# Reshaping a minibinder for a Methanogenium SWIM zinc finger protein

A phenylalanine on a loop of the target, a SWIM zinc finger family protein from Methanogenium, lies between two helices of an 86-residue minibinder. Around it are other aromatic rings, methionines and acidic side chains. All structures and changes in binding described here come from computation, not from experiment.

Target sequence: MGERDAEEVIAEVCRLYGEKGEKAVRAARNGHVIQYHDFCVVIGTTDTYVVDEGFCTCGDFMYRESQCWHILAFRTAKALGMIVQRDEWYMDLL

Starting binder: NIVAALQILLEEDPSVGLKLTYKVAKELTSMESTKEFLDKIFEKYEKIKKEVKNPAERRKIIRKLGILLFMILSDIIEAIKRRANQ

Folding the sequences together gives this model.
Amino acid sequence: MGERDAEEVIAEVCRLYGEKGEKAVRAARNGHVIQYHDFCVVIGTTDTYVVDEGFCTCGDFMYRESQCWHILAFRTAKALGMIVQRDEWYMDLL
Amino acid sequence: NIVAALQILLEEDPSVGLKLTYKVAKELTSMESTKEFLDKIFEKYEKIKKEVKNPAERRKIIRKLGILLFMILSDIIEAIKRRANQ
């Protein structure tokens, strides 16, 4: 992926999702989307949340039944190739 | 209440606690994506049951998966309560 293509993805995410998109891009760029052997997580403000393409363990996702910024961060990091890989099992950290 | 009972069961018999928490969470959520993720966790449980031969280690890992399911269930219940109060 070229640098221009990455900037286009970032701009579109921010255009479509506003402040939620800006949070998601910041999290992706800061290495806060982490893939363990068993689960992928997003480091949030107060906690760490388990995520995939359409699911998050956060209360906002459960209450609103819609995409939270953590899911958007996962999608954004995946599109940008910015998911941090760790050679560990998330279950061992629980 | 059922949340307290499941939490105790997860500590005393993690396999039974995990299976019941999974069943309750699947029955309570209307979200297909949540049901799919719960199924992914249950598939991991089935693999651990077959592949981890040490009983103490198997029990520990199953308990941790059960805790994750319990956290998801707790969030589902909280969401239901919030909607009931609107």
């Amino acid at each position: 992926m070229g640098e221009r293509d990455a900037e286009e993805v970032i701009a579109e995410v921010c255009r479509l999702y506003g402040e939620k998109g800006e949070k998601a891009v910041r999290a992706a760029r800061n290495g806060h989307v982490i893939q363990y052997h068993d689960f992928c997580v997003v480091i949030g403000t107060t906690d760490t949340y388990v995520v995939d393409e359409g699911f998050c363990t956060c209360g906002d996702f459960m209450y609103r039944e819609s995409q939270c910024w953590h899911i958007l961060a996962f999608r954004t990091a995946k599109a940008l190739g910015m998911i941090v890989q760790r050679d560990e099992w998330y279950m061992d950290l629980l | 209440n059922i949340v307290a009972a499941l939490q105790i069961l997860l500590e005393e018999d993690p396999s039974v606690g995990l299976k019941l928490t999974y069943k309750v969470a699947k029955e309570l959520t209307s979200m297909e994506s949540t049901k799919e993720f719960l199924d992914k966790i249950f598939e991991k449980y089935e693999k651990i049951k077959k592949e981890v031969k040490n009983p103490a280690e198997r029990r520990k890992i199953i308990r941790k998966l059960g805790i994750l399911l319990f956290m998801i269930l707790s969030d589902i219940i909280e969401a239901i309560k919030r909607r009931a109060n609107q």

That phenylalanine is the target's Phe39, met by Phe37, Ile41 and Lys44 from the binder's helix 3 and by Leu65 and Leu68 from its helix 4. Helix 3 also contacts the target's Asp52 and Phe55, while helix 4 stretches from the target's Met91 to its Met62 and Tyr63. Every swap below is made in the binder and judged against the best design so far, initially the starting sequence.

## Design 1: alanine at 44, arginine at 65, tryptophan at 76

With alanine in place of Lys44, arginine in place of Leu65 and tryptophan in place of Ile76, predicted binding is much weaker. Originally, Lys44 and Leu65 both lie against the target's Phe39, whereas Ile76 only grazes its Met62. The variant cannot be placed reliably on the target. Disturbed packing around Phe39 is a plausible cause, though the swaps cannot be separated.

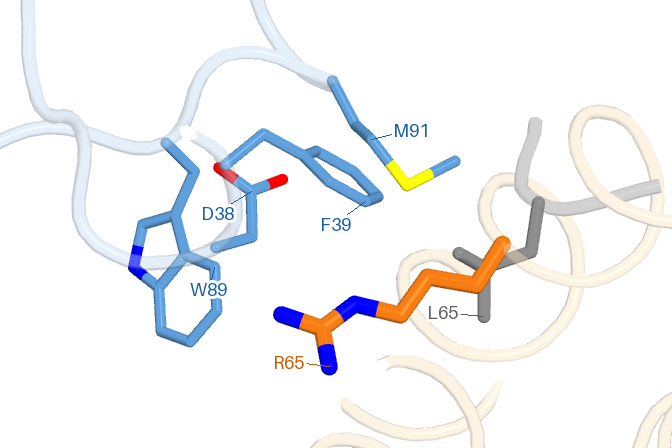
Arginine in place of Leu65 near the target's Phe39 and Met91, with the old side chain gray, the new one orange and target residues blue. The close-ups each come from a single predicted structure, whose polar contacts are dashed; the discussion ignores those that don't recur across predictions.

## Design 2: arginine at 40

Arginine in place of Lys40 is predicted to be tolerated, leaving the ranking about level. Either residue forms a salt bridge from helix 3 to the target's Asp52, which suggests that either positive group will serve. Other contacts shift without net benefit, and lysine stays.

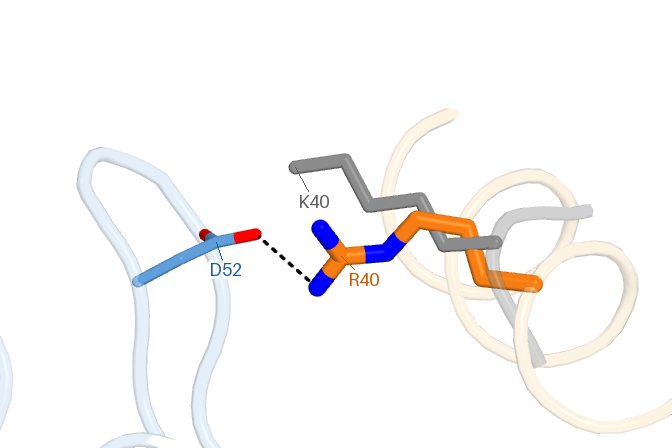
Arginine in place of Lys40 beside the target's Asp52.

## Design 3: leucine at 64

Leucine in place of Lys64 is computed to be unfavorable. The lysine, on helix 4, rests against the target's Met91 and donates a hydrogen bond to its backbone. The new contacts are uncertain, but leucine's side chain cannot make that bond, which may explain the loss.

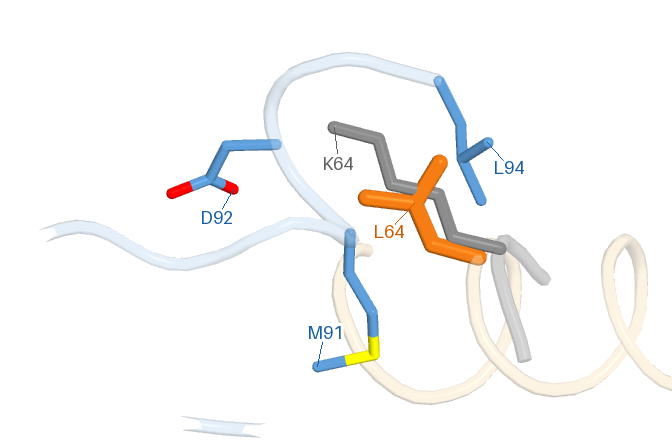
Leucine in place of Lys64 near the target's Met91, Asp92 and Leu94.

## Design 4: leucine at 33, phenylalanine at 34, aspartate at 86

The design with leucine in place of Ser33, phenylalanine in place of Thr34 and aspartate in place of Gln86 ranks lower. Ser33 and Gln86 normally hydrogen-bond to the target's Gly54 backbone and Tyr63, respectively, and Thr34 touches its Phe55. Lost hydrogen bonds or crowding by the new ring could contribute, but there is no dependable model to distinguish them.

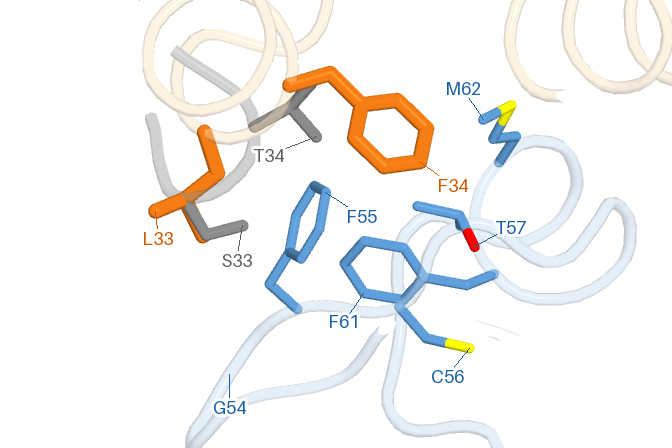
Phenylalanine in place of Thr34 and leucine in place of Ser33 near the target's Gly54, Phe55 and Phe61.

## Design 5: glutamate at 65

Glutamate in place of Leu65 is predicted to be severely damaging. The leucine reaches from helix 4 to the target's Phe39 and Met91, both nonpolar. Although the variant's arrangement is unresolved, the likely problem is the cost of taking a charged group out of water and setting it against an oily surface.

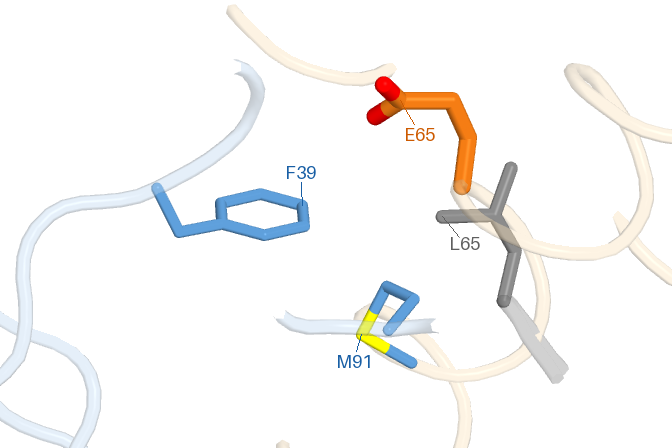
Glutamate in place of Leu65 beside the target's Phe39 and Met91.

## Design 6: histidine at 37

Predicted affinity is lower with histidine in place of Phe37. This helix 3 phenylalanine nestles among the target's Phe39, Val50, Asp52 and Phe55. Histidine is also aromatic, but smaller and more polar, so it probably suits this largely hydrophobic patch less well. Its own contacts cannot be assigned with confidence.

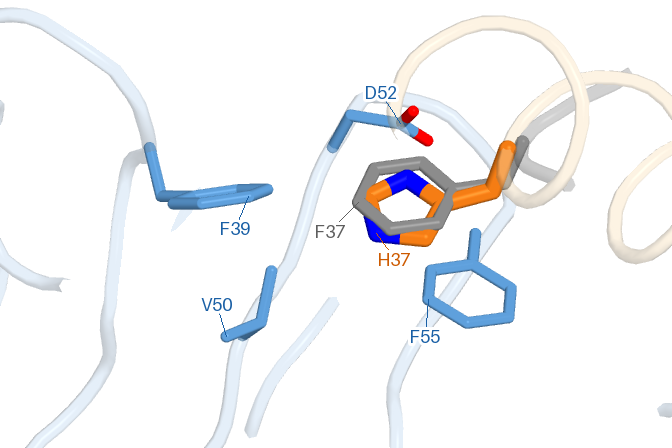
Histidine in place of Phe37 among the target's Phe39, Val50, Asp52 and Phe55.

## Design 7: tryptophan at 48, glutamate at 64, lysine at 65

Combining tryptophan in place of Ile48, glutamate in place of Lys64 and lysine in place of Leu65 is computed to be highly unfavorable. Ile48 has no lasting target contact, while Lys64 and Leu65 both meet the target's Met91. No trustworthy complex emerges, but the result fits earlier ones: position 64 loses its hydrogen-bond donor, and position 65 again carries a charge.

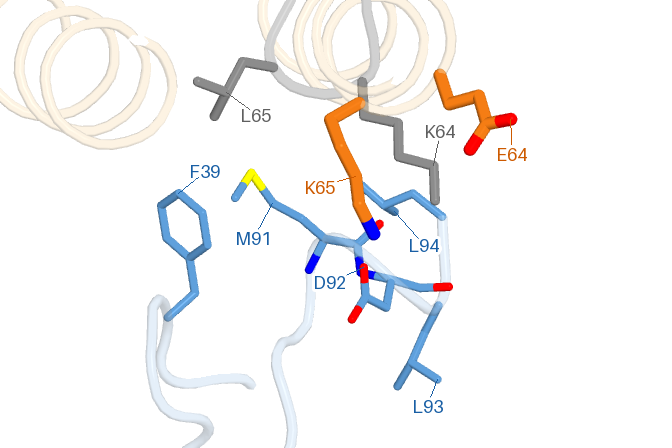
Lysine in place of Leu65 and glutamate in place of Lys64, overlaid on the earlier design's pose near the target's Phe39, Met91 and Asp92.

## Design 8: lysine at 68, arginine at 72, methionine at 86

Lysine in place of Leu68, arginine in place of Ile72 and methionine in place of Gln86 together rank far lower. On helix 4, Leu68 covers the target's Phe39, and Ile72 meets its Phe55 and Thr57. The new geometry is uncertain. Long, charged side chains plausibly disrupt this packing, and methionine also gives up glutamine's hydrogen bond to the target's Tyr63.

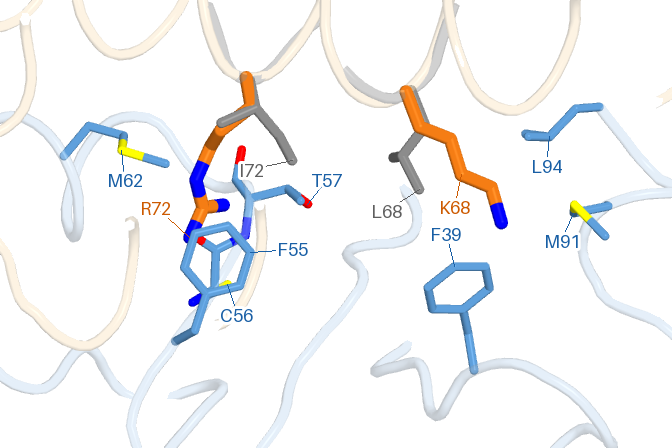
Arginine in place of Ile72 and lysine in place of Leu68, overlaid on the earlier design's pose near the target's Phe39, Phe55 and Thr57.

## Design 9: leucine at 37, methionine at 41, phenylalanine at 65

Predicted binding is far weaker with leucine in place of Phe37, methionine in place of Ile41 and phenylalanine in place of Leu65. The original residues all touch the target's Phe39, and their replacements are all hydrophobic, yet no reliable bound structure results. Side-chain shape therefore seems to matter here along with nonpolar character.

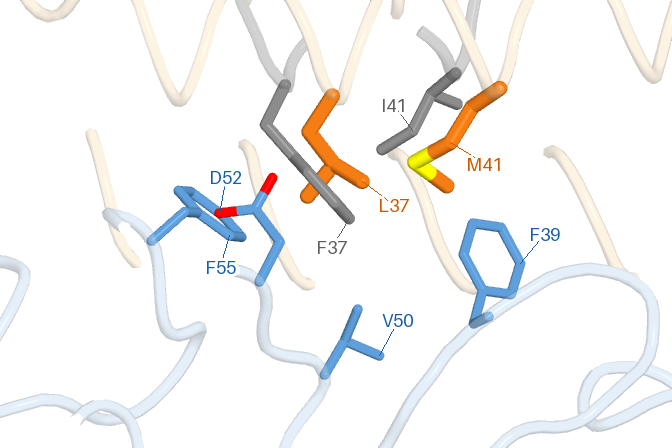
Leucine in place of Phe37 and methionine in place of Ile41 near the target's Phe39, Val50 and Phe55.

## Design 10: valine at 65 and 72, glycine at 79

Valine in place of Leu65, valine in place of Ile72 and glycine in place of Ala79 are jointly predicted to be damaging. Each trims helix 4 where it meets the target, at Phe39, Phe55 and Met62, respectively. With the new contacts undetermined, looser packing is a reasonable guess, and glycine may also destabilize the helix.

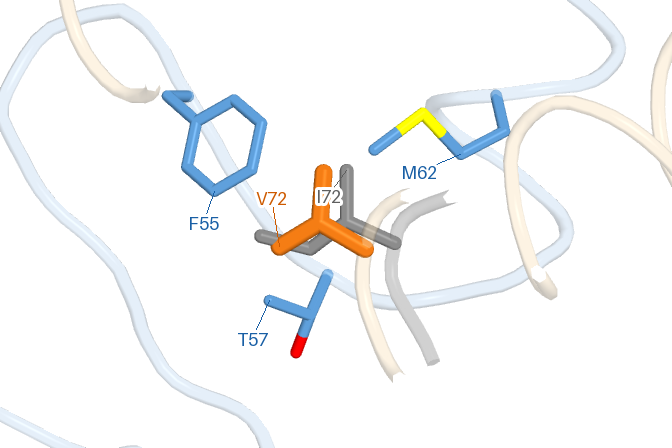
Valine in place of Ile72 near the target's Phe55, Thr57 and Met62.

## Design 11: aspartate at 33

With aspartate in place of Ser33, predicted affinity is essentially unchanged. The serine hydrogen-bonds to the backbone of the target's Gly54, whereas aspartate simply rests against that residue. The binder's Ser30 also loses its hydrogen bond to the target's Glu65. Neither bond appears essential, but the swap is not carried forward.

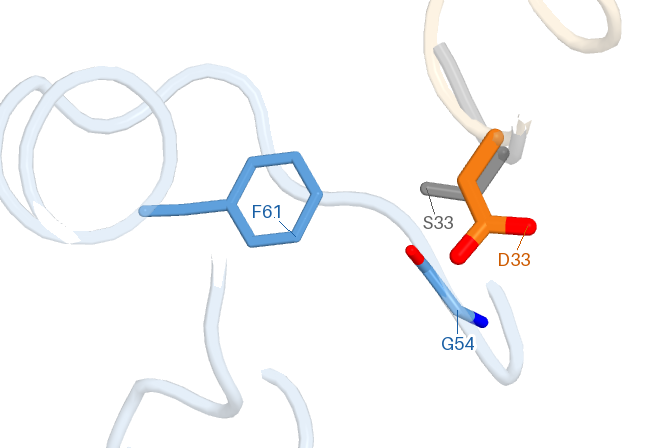
Aspartate in place of Ser33 beside the target's Gly54 and Phe61.

## Design 12: phenylalanine at 34, tyrosine at 44 and 83

A design carrying phenylalanine in place of Thr34, tyrosine in place of Lys44 and tyrosine in place of Arg83 ranks much lower. In the starting complex, Arg83 hydrogen-bonds to the target's backbone at Met62 and Tyr63 and pairs with its Glu65, while Lys44 bonds to its Asp38 backbone. Rigid, neutral rings probably cannot reproduce these interactions, though their placement is unknown.

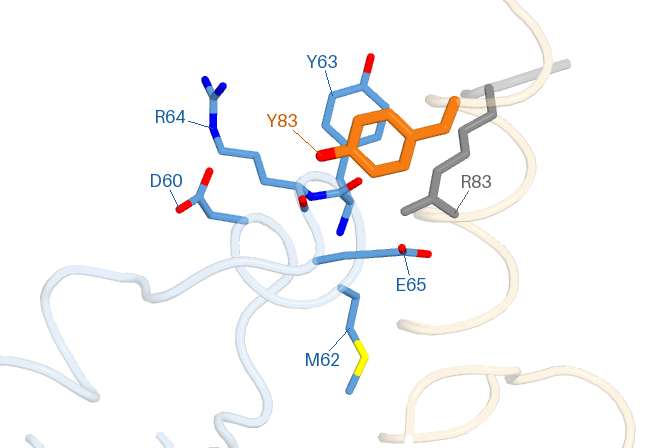
Tyrosine in place of Arg83, overlaid on the earlier design's pose near the target's Met62, Tyr63 and Glu65.

## Design 13: methionine at 30, histidine at 37, tryptophan at 61

Methionine in place of Ser30, histidine in place of Phe37 and tryptophan in place of Ile61 are computed to be unfavorable as a set. Ser30 originally bonds from a loop to the target's Glu65, and Ile61 touches its Met91. The histidine ranks lower even alone, so without a dependable structure this design says little about the other swaps.

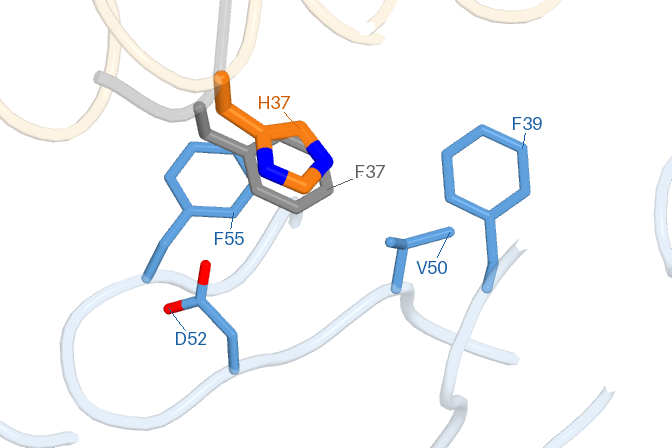
Histidine in place of Phe37, shown with the target's Phe39, Val50, Asp52 and Phe55.

## Design 14: tyrosine at 64

Tyrosine in place of Lys64 makes predicted binding weaker. Unlike leucine, tyrosine can donate a hydrogen bond, but it may be too rigid to reach the backbone of the target's Met91 as lysine does. Its position is unresolved. Together, the swaps at 64 suggest a preference for a flexible, positively charged donor.

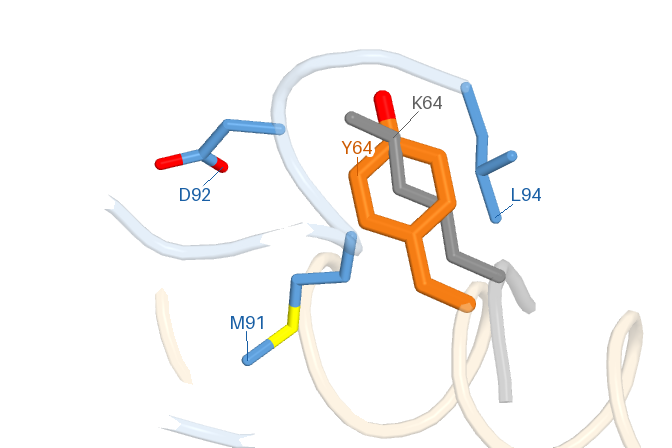
Tyrosine in place of Lys64 near the target's Met91, Asp92 and Leu94.

## Design 15: arginine at 44, valine at 79, proline at 82

Predicted affinity is much lower with arginine in place of Lys44, valine in place of Ala79 and proline in place of Arg82. Lys44 normally meets the target's Asp38 and Phe39, while Ala79 and Arg82 lie against its Tyr63. Proline could distort helix 4 and valine could crowd the interface, but no reliable model confirms either. The starting sequence remains the best design so far.

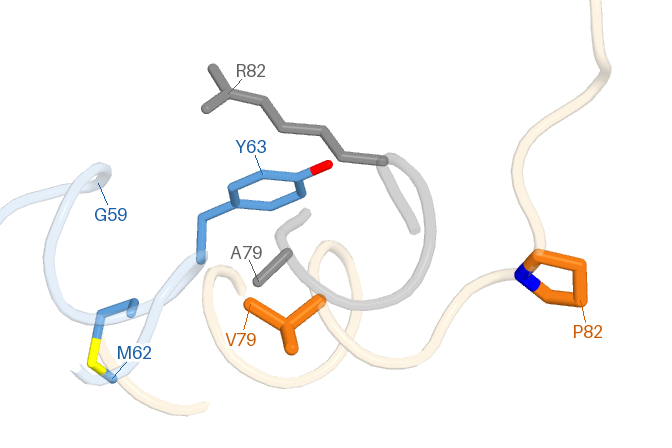
Valine in place of Ala79 and proline in place of Arg82 near the target's Gly59, Met62 and Tyr63.

## Design 16: arginine at 60

Arginine in place of Lys60 is predicted to be advantageous. The lysine, on helix 4, makes no consistent target contact, whereas arginine forms a salt bridge with the target's Asp92, probably helped by its longer reach and broader charged tip. The binder's Lys64 shifts its hydrogen bond along the target's backbone from Met91 to Leu94, and the binder's Ser30 loses its bond to the target's Glu65. This becomes the best design so far.

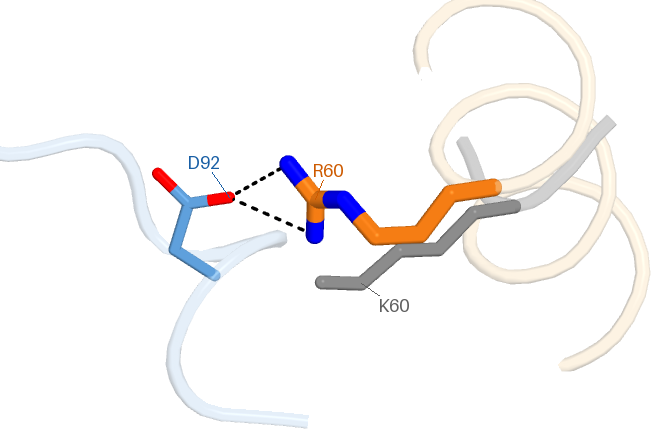
Arginine in place of Lys60 beside the target's Asp92.

## Design 17: leucine at 75

With leucine in place of Asp75, predicted binding is much stronger than for the Arg60 design. The aspartate holds a charge against the target's nonpolar Met62. Leucine keeps that contact and also reaches the target's Thr57, which the binder's Ile72 no longer touches. The gain likely comes from covering methionine with a hydrocarbon that is far easier to remove from water. Leu75 is carried forward with Arg60.

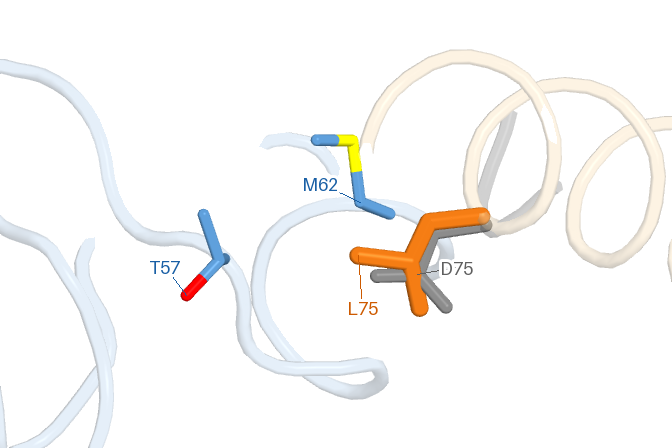
Leucine in place of Asp75 beside the target's Thr57 and Met62.

## Design 18: arginine at 33 and 61, isoleucine at 70

Adding arginine in place of Ser33, arginine in place of Ile61 and isoleucine in place of Phe70 gives a design that ranks higher than the best so far. Position 33 trades its bond to the target's Gly54 for packing against Phe61 and Glu65. That glutamate now accepts hydrogen bonds from the binder's backbone at Glu32, Arg33 and Thr34, and from the Thr34 side chain, a natural pairing of an acid with the start of a helix.

Arg61 keeps contact with the target's Met91 and adds its Trp89, while position 70 has no steady partner on the target before or after. The binder's Met31, Leu65 and Ile72 each lose some packing. All three swaps are kept, though none can be credited alone.

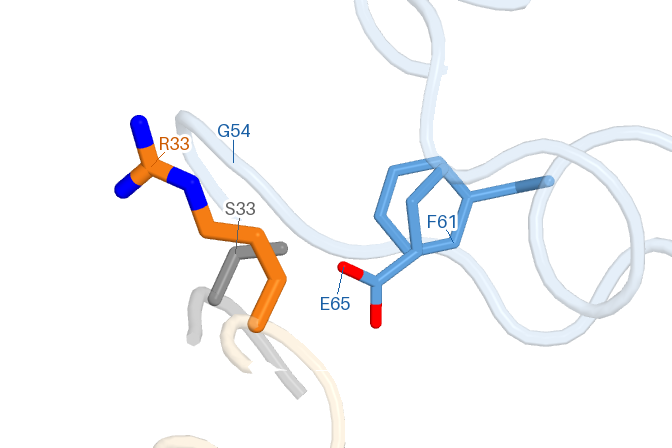
Arginine in place of Ser33 near the target's Gly54, Phe61 and Glu65.

## The resulting binder

The overall best is design 18, which carries Arg33, Arg60, Arg61, Ile70 and Leu75. It ranks far higher than the start, and its interface is modelled with confidence.

Final sequence: NIVAALQILLEEDPSVGLKLTYKVAKELTSMERTKEFLDKIFEKYEKIKKEVKNPAERRRRIRKLGILLIMILSLIIEAIKRRANQ

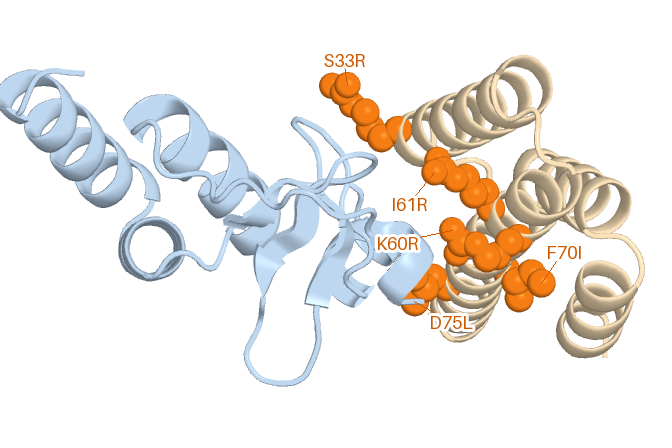
The whole final complex, with the target pale blue, the binder pale orange and side chains that differ from the start as orange spheres.

## What this target wants from a binder

The predictions favor a closely fitted hydrophobic center, with the binder's Phe37, Ile41, Leu65 and Leu68 around the target's Phe39. Single swaps support phenylalanine at 37 and leucine at 65, while the evidence for 41 and 68 comes from combinations. Leucine at 75, against the target's Met62 and Thr57, gives the largest computed gain.

Around this center, the predictions favor long, positive binder side chains: arginine at 60 for the target's Asp92, lysine at 64 for the neighboring backbone, and lysine or arginine at 40 for its Asp52. The binder's Lys44 and Arg83 also bond to the target's backbone, and its Arg33 and Arg61 lie against aromatic rings, but these positions are supported only by grouped swaps.

The computed results argue against charge at binder positions 65 and 75, histidine at 37, and leucine or tyrosine at 64. Less directly, they discourage charging, trimming or reshaping several central side chains at once, and putting glycine or proline into helix 4.